Scientist: Our target is a nuclear transport factor 2 family protein from Spartinivicinus: MPAVNYEEILTTFKARYLSLNSHNLNQLSIMYTDNVVFIDPVNKFTNVASLQNYFEALYQNLTSCTFKFEEETYINPQGVATIPWQLTYSHLKLNGNQPIQLNGISLVKFLENGKAFYHQDYFDLGSMLYEHIPVLGYLVKKLKHNI

The starting design is an antibody Fv: VH: DVQLQESGPSLVKPSQTLSLTCSVTGDSITSDLWSWIRKFPGNRLEYMGYVDYSGKSYYNPSLKSRISITRDTSKNQYYLDLNSVTTEDTATYYCANDDPEYWGQGTLVTVSA VL: DIVLTQSPATLSVTPGNSVSLSCRASQSIELNFHWYQQKSHESPRLLIKYAKFRSSGIPSRFRGRGRGTRFRLSINSVETEDFGMYFCQQLFQQPYTFGGGTKLEIK

Predicted complex (target, then binder):
């Protein structure tokens, strides 16, 4: 009977992401499988509980955080999506609490039930983000000294 | 085939606690977010809150000191307790999942002396 | 709280004609927006998810559109079973809120 509507799955995923804040991060358990693999340039998580802890830590000192998704979002018949995005955020200890902008792209793989089981973020490690987010900046600086 | 059924008293006196049960069949209560929503006379809907996968609850700030939403995973049920009710709490109470997509039948609770 | 304003409050229509219902949000809610139908003595029924996707079993004469602050529900060729209340809901910011409803009634 009906084919999986991956356009709806992708739209729902993006809509939930746009609504995330420090008070509703339990939505990650709706968006991801329990054993999701989530990767960004400096971190890897293999379950949604650890991912939620990571997001809670990121939001702890943010004064603003806004995702904007670009129009060139694609999803194939196997549920594999490419999602270009822009993140604008302010942090009390970074850039004088002025907005910082980061561009990136996500590769996300969905089950037919709409939950993501794989998510990888790609963004420029040498960008202003590393110098403005203490955890990421610390890790990048350690890598730079060892190369 | 997810089904939700509310149960509890239809009449509650002012200052008492309104207690309702939602029985869920066709899905595990640990696989979704489970909500309470009420509809007042005059067709106004209010989202009251929910309990999540881990048993943590969110409450509408307008109800924060009076509301408790809990669950019992062994019975596949979740509960609403609303303390210190007044006649303004007279409404039809619905249990529902996330979105919500699935709704119970609703149960009218009248608060009257 | 995000306020949803539905218009009109009442819409009278002869079966077979088409109608459009409006919902306006007090701030952008992107696509975090649902439409519900509620007939007398029934529970709300999810019609349209995320502004544009019909829920399972919803006839194709129901179509949703919009993004941001302005949303519309169209019903092409209204049938007698379509009369009742229609509510919009935002899911962007807690507490989630509903519109005040539009009553669709026979002319």
């Amino acid at each position: 009977m009906p084919a999986v509507n991956y356009e709806e799955i992708l739209t729902t995923f993006k809509a939930r992401y746009l609504s995330l804040n420090s008070h509703n991060l339990n939505q990650l358990s709706i968006m991801y499988t329990d054993n999701v693999v989530f990767i960004d340039p400096v971190n890897k998580f293999t379950n949604v509980a650890s991912l939620q802890n990571y997001f809670e830590a990121l939001y702890q000192n943010l004064t603003s955080c806004t995702f904007k998704f670009e129009e060139e979002t694609y999803i194939n018949p196997q549920g594999v999506a490419t999602i270009p995005w822009q993140l604008t955020y302010s942090h009390l200890k970074l850039n004088g609490n002025q907005p910082i902008q980061l561009n990136g792209i996500s590769l996300v793989k969905f089950l037919e039930n709409g939950k993501a089981f794989y998510h990888q973020d790609y963004f420029d490690l040498g960008s202003m983000l590393y110098e403005h987010i203490p955890v990421l900046g610390y890790l990048v600086k350690k890598l730079k000294h060892n190369i | 085939d997810v089904q939700l059924q509310e149960s509890g008293p239809s009449l509650v006196k002012p200052s008492q606690t309104l207690s309702l049960t939602c029985s869920v069949t066709g899905d595990s209560i640990t696989s979704d977010l489970w909500s309470w929503i009420r509809k007042f006379p005059g067709n106004r809907l209010e989202y009251m809150g929910y309990v999540d996968y881990s048993g943590k609850s969110y409450y509408n700030p307008s109800l924060k000191s009076r509301i408790s939403i809990t669950r019992d995973t062994s019975k596949n049920q979740y509960y609403l307790d609303l303390n210190s009710v007044t006649t303004e709490d007279t409404a039809t109470y619905y249990c529902a999942n996330d979105d919500p997509e699935y709704w119970g039948q609703g149960t009218l609770v009248t608060v009257s002396a | 709280d995000i306020v949803l304003t539905q218009s009109p409050a009442t819409l009278s229509v002869t079966p077979g004609n088409s109608v459009s219902l409006s919902c306006r949000a007090s701030q952008s809610i992107e696509l975090n927006f649902h439409w519900y139908q509620q007939k007398s003595h029934e529970s709300p029924r999810l019609l349209i998810k995320y502004a544009k996707f019909r829920s399972s079993g919803i006839p194709s004469r129901f179509r949703g559109r919009g993004r941001g602050t302005r949303f519309r529900l169209s019903i092409n060729s209204v049938e007698t079973e379509d009369f009742g209340m229609y509510f919009c809901q935002q899911l962007f910011q807690q507490p989630y809120t509903f519109g005040g409803g539009t009553k669709l009634e026979i002319k």

How does it sit?

Colleague: All structures and binding effects here are computed, not measured. With each chain numbered sequentially, VL lies along the target's helical stretch from E7 to S19. VH covers helical target residues N26, S29 and I30, while VH D98 and D99 form salt bridges with target R16.

Scientist: What does VL E30P do? The glutamate rests against target L18.

Colleague: Computed binding goes down. Proline still touches L18, but VH D99 loses its salt bridge to target R16. The rigid ring may alter how the Fv sits. VL E30 stays.

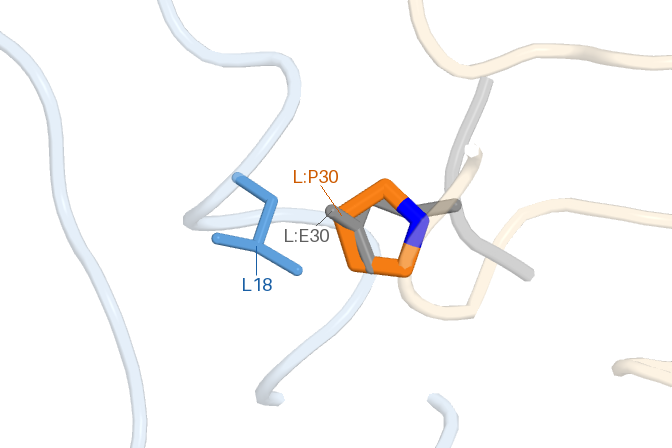
VL E30P beside target L18, with the old side chain gray, the new one orange and target residues blue. Only one of the repeated predictions is pictured each time, with dashes for its possible hydrogen bonds; the description keeps to bonds found in a majority of the models.

Scientist: And VH Y53L with VL L31T+F53L? VH Y53 contacts target S29 and I30, hydrogen-bonding to I30's backbone. VL L31 grazes target T11, and VL F53 covers target E7, E8 and T11.

Colleague: Predicted binding is far weaker, and the complex cannot be modelled reliably. Losing both aromatic rings may cost packing, but no single mutation can be blamed. All are dropped.

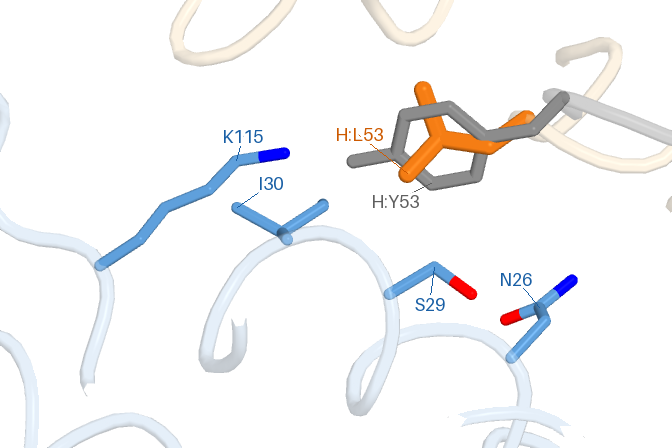
VH Y53L, laid onto the earlier pose, near target N26, S29, I30 and K115.

Scientist: VL N32 sits against target A15 and hydrogen-bonds to its backbone. What about VL N32Y?

Colleague: That is a much poorer predicted binder, with no trustworthy pose. Tyrosine is probably too bulky to reproduce asparagine's close approach to the helix. The baseline stands.

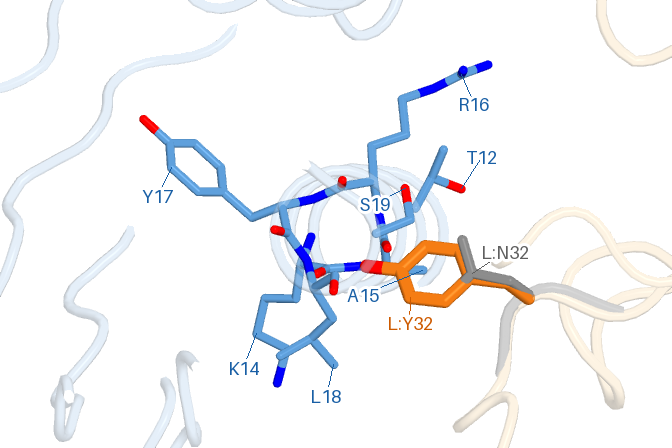
VL N32Y, laid onto the earlier pose, near target A15, R16, L18 and S19.

Scientist: How does VH L33F fare? The leucine touches target I30.

Colleague: Predicted affinity is higher, making this the baseline. Phenylalanine keeps I30 and also reaches target N26, so the broader ring seems to cover more of that helix.

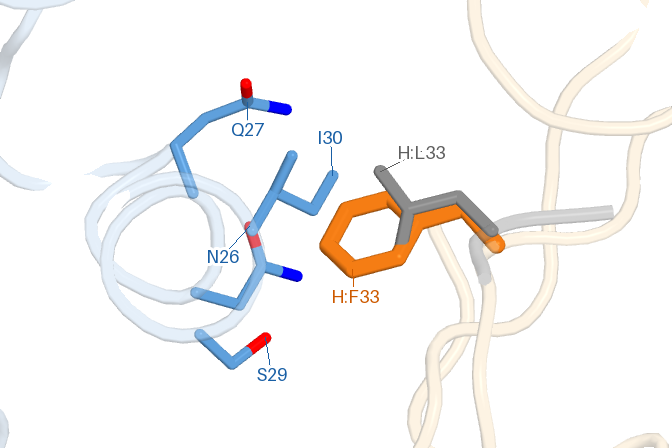
VH L33F with target N26, Q27, S29 and I30.

Scientist: In this baseline, VH Y53 lies against target N26 and S29 and hydrogen-bonds to target Q52. What happens with VH Y53K?

Colleague: Computed binding goes up, and the lysine is kept. It packs against target S29, hydrogen-bonds to that residue's backbone and forms a salt bridge with target D34. Those interactions apparently outweigh the nearby positive charge of target K115.

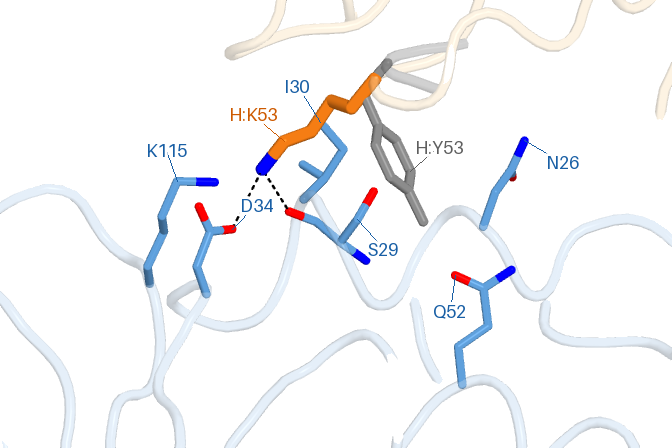
VH Y53K with target N26, S29, D34 and K115.

Scientist: VL Q94 only brushes N24, in a target loop. Does VL Q94D matter?

Colleague: Predicted binding is about the same. Aspartate is equally peripheral, with no evident partner for its charge. Glutamine stays.

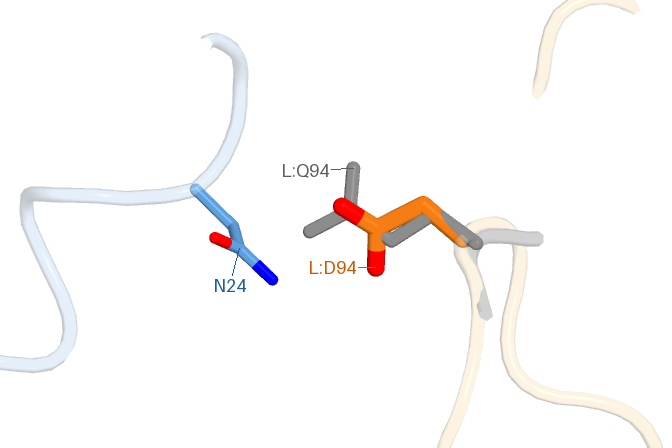
VL Q94D beside target N24.

Scientist: What about VL F92M, where the ring covers target L18 and S19?

Colleague: It comes out level in the prediction, so the baseline is unchanged. Methionine covers the same residues, suggesting that a long nonpolar side chain serves as well as a ring.

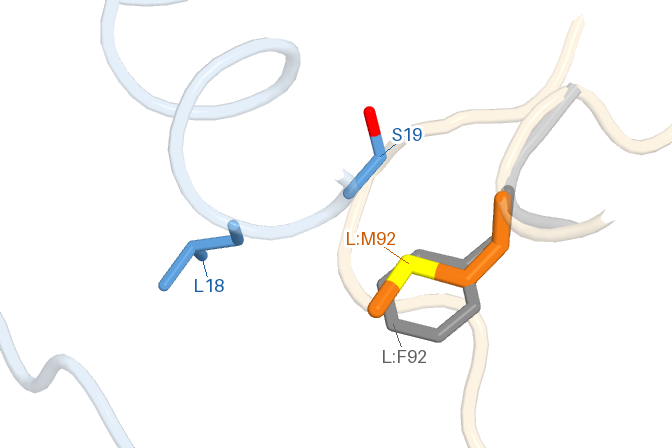
VL F92M against target L18 and S19.

Scientist: And VL F53V, changing the residue that spans target E7, E8 and T11?

Colleague: Predicted affinity is lower. Valine reaches only T11, and the pose shifts. VL K49 gains contact with target T12, and VL N32 with target S19. However, the hydrogen bonds from VL N32 to target A15 and VH D52 to target N26 disappear, as does VL E30's contact with target L18. The ring, which stays, probably steadies the whole arrangement.

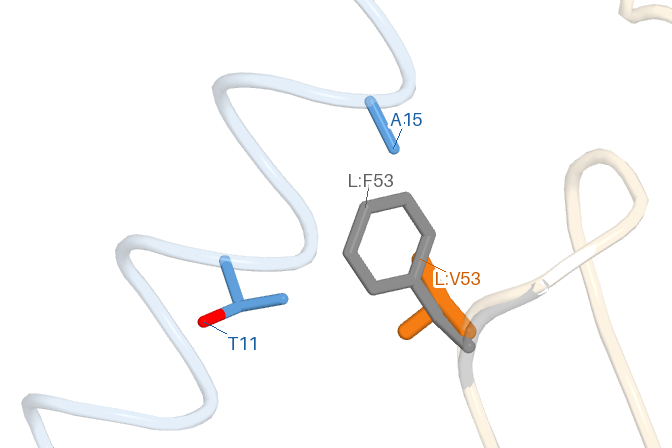
VL F53V near target T11 and A15, with the old binder laid onto the new pose.

Scientist: VH S54 has no consistent contact with the target. What does VH S54K do?

Colleague: Computed binding hardly moves. Lysine merely skims target A49 and Q52, probably too lightly to count. Serine remains.

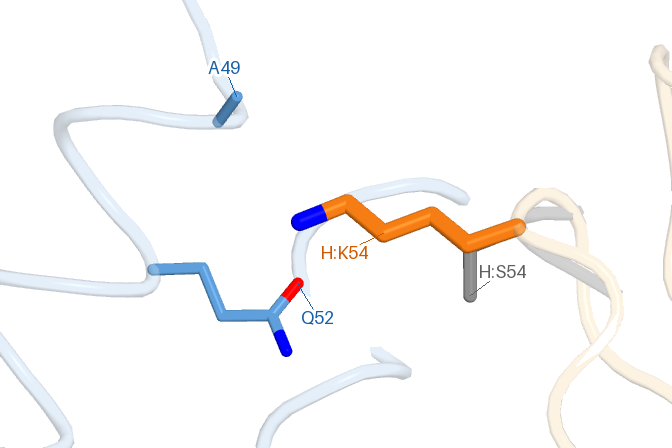
VH S54K near target A49 and Q52.

Scientist: Consider VH D99Q with VL N32L+Y50L. VH D99 pairs with target R16, VL N32 bonds to target A15's backbone, and VL Y50 lies over target T12 and A15.

Colleague: That design comes out behind in the prediction and is dropped. Glutamine only grazes R16. VL L32 contacts target A15 and R16, and VL L50 contacts target T11 and T12. The new packing seems not to repay the lost salt bridge and hydrogen bond, though the mutations' effects cannot be separated.

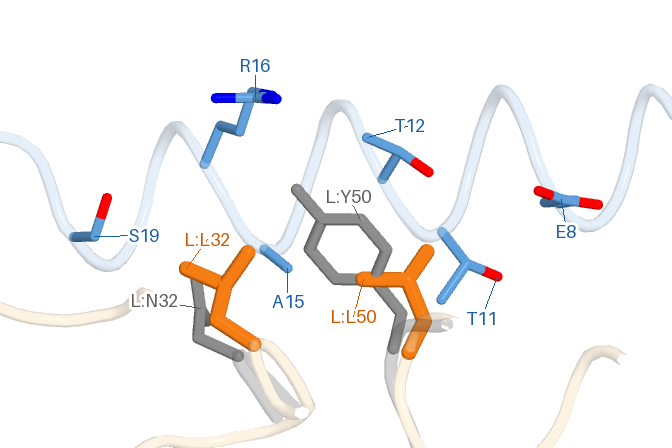
VL N32L+Y50L along target T11, T12, A15 and R16.

Scientist: What about VL F92T, again at the contact with target L18 and S19?

Colleague: Predicted affinity is far lower, so phenylalanine stays. Threonine loses L18 and scarcely reaches S19. Since methionine is tolerated, the position probably needs length and nonpolar surface.

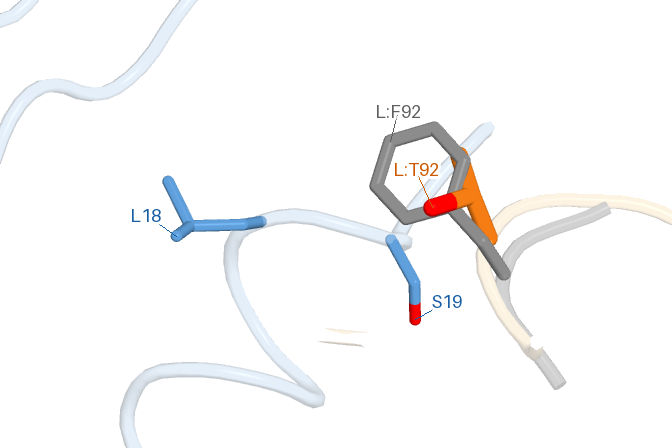
VL F92T near target L18 and S19.

Scientist: How about VH D98F with VL L91T+F92M? VH D98 forms a salt bridge with target R16, VL L91 has no stable target contact, and VL F92 covers target L18 and S19.

Colleague: This is a better predicted binder and becomes the baseline. VH F98 trades the salt bridge for packing against target Q27 and I30. VL T91 brushes target S19, and VL M92 keeps L18 and S19. Elsewhere, VL Y96 gains a hydrogen bond to target Q27, while VH K53 loses its bridge to target D34. VL F92M is neutral alone, so the new aromatic packing is a plausible explanation, but VH D98F is never tested separately.

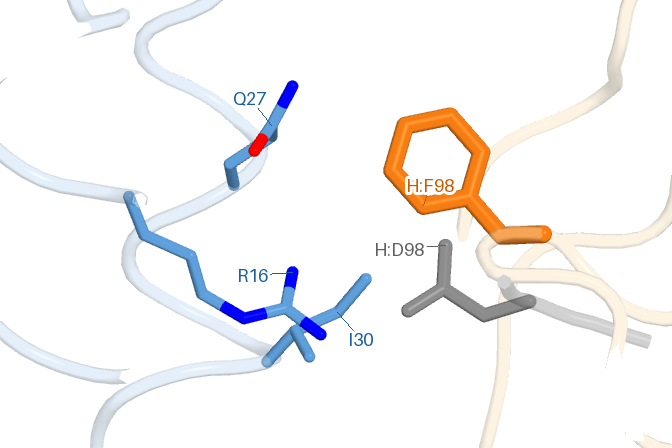
VH D98F with target R16, Q27 and I30.

Scientist: And VL N32I? The asparagine still bonds to target A15's backbone.

Colleague: Predicted binding is weaker, and asparagine stays. Isoleucine touches A15, but its side chain cannot hydrogen-bond. Every replacement tried here lacks the amide, which suggests that this small polar group matters.

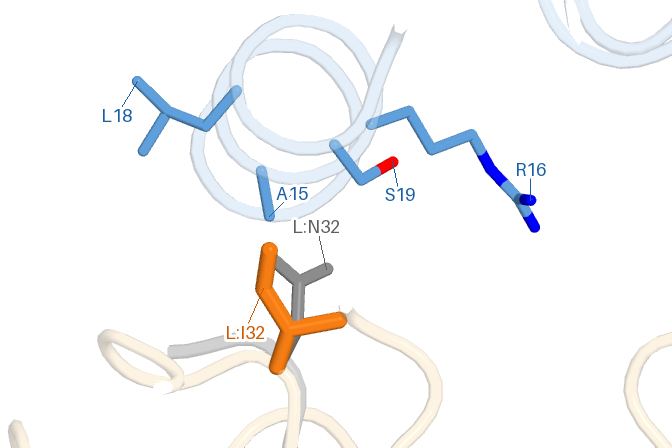
VL N32I with target A15, R16, L18 and S19.

Scientist: VL Y96 hydrogen-bonds to target Q27. What does VL Y96W do?

Colleague: Predicted affinity is essentially unchanged, so tyrosine remains. Tryptophan hardly contacts Q27, implying that the hydrogen bond contributes little.

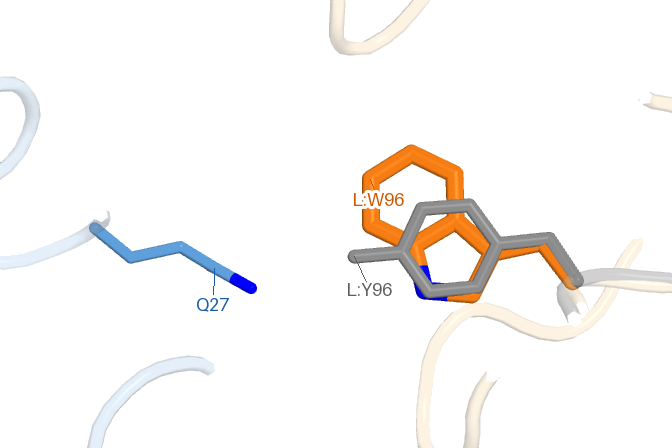
VL Y96W beside target Q27.

Scientist: Which design is best overall?

Colleague: The one carrying VH L33F+Y53K+D98F and VL L91T+F92M. Its interface is confidently modelled, and its predicted binding is far stronger than the starting design's: VH: DVQLQESGPSLVKPSQTLSLTCSVTGDSITSDFWSWIRKFPGNRLEYMGYVDKSGKSYYNPSLKSRISITRDTSKNQYYLDLNSVTTEDTATYYCANFDPEYWGQGTLVTVSA VL: DIVLTQSPATLSVTPGNSVSLSCRASQSIELNFHWYQQKSHESPRLLIKYAKFRSSGIPSRFRGRGRGTRFRLSINSVETEDFGMYFCQQTMQQPYTFGGGTKLEIK

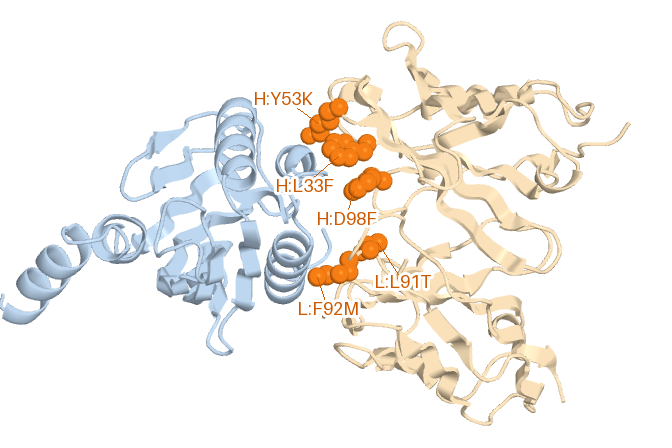
The final complex, with the target pale blue, the binder pale orange and the mutated side chains as orange spheres.

Scientist: So what does this target want from a binder?

Colleague: Over target N26, Q27 and I30, the predictions favor aromatic packing from VH F33 and, less certainly, VH F98. They favor lysine at VH 53, reaching target S29's backbone. VH Y50, D52 and Y58 hydrogen-bond to target N26, and VH D99 and VL K49 pair with target R16 and E8, though none is tested alone.

Along the other helix, they favor a broad ring at VL 53 over target E7, E8 and T11, asparagine at VL 32 for target A15's backbone, and phenylalanine or methionine at VL 92 over target L18 and S19. Added charge at VH 54 or VL 94 brings no predicted gain. The changes to avoid are proline at VL 30, bulky or nonpolar replacements at VL 32, and short side chains at VL 53 or VL 92.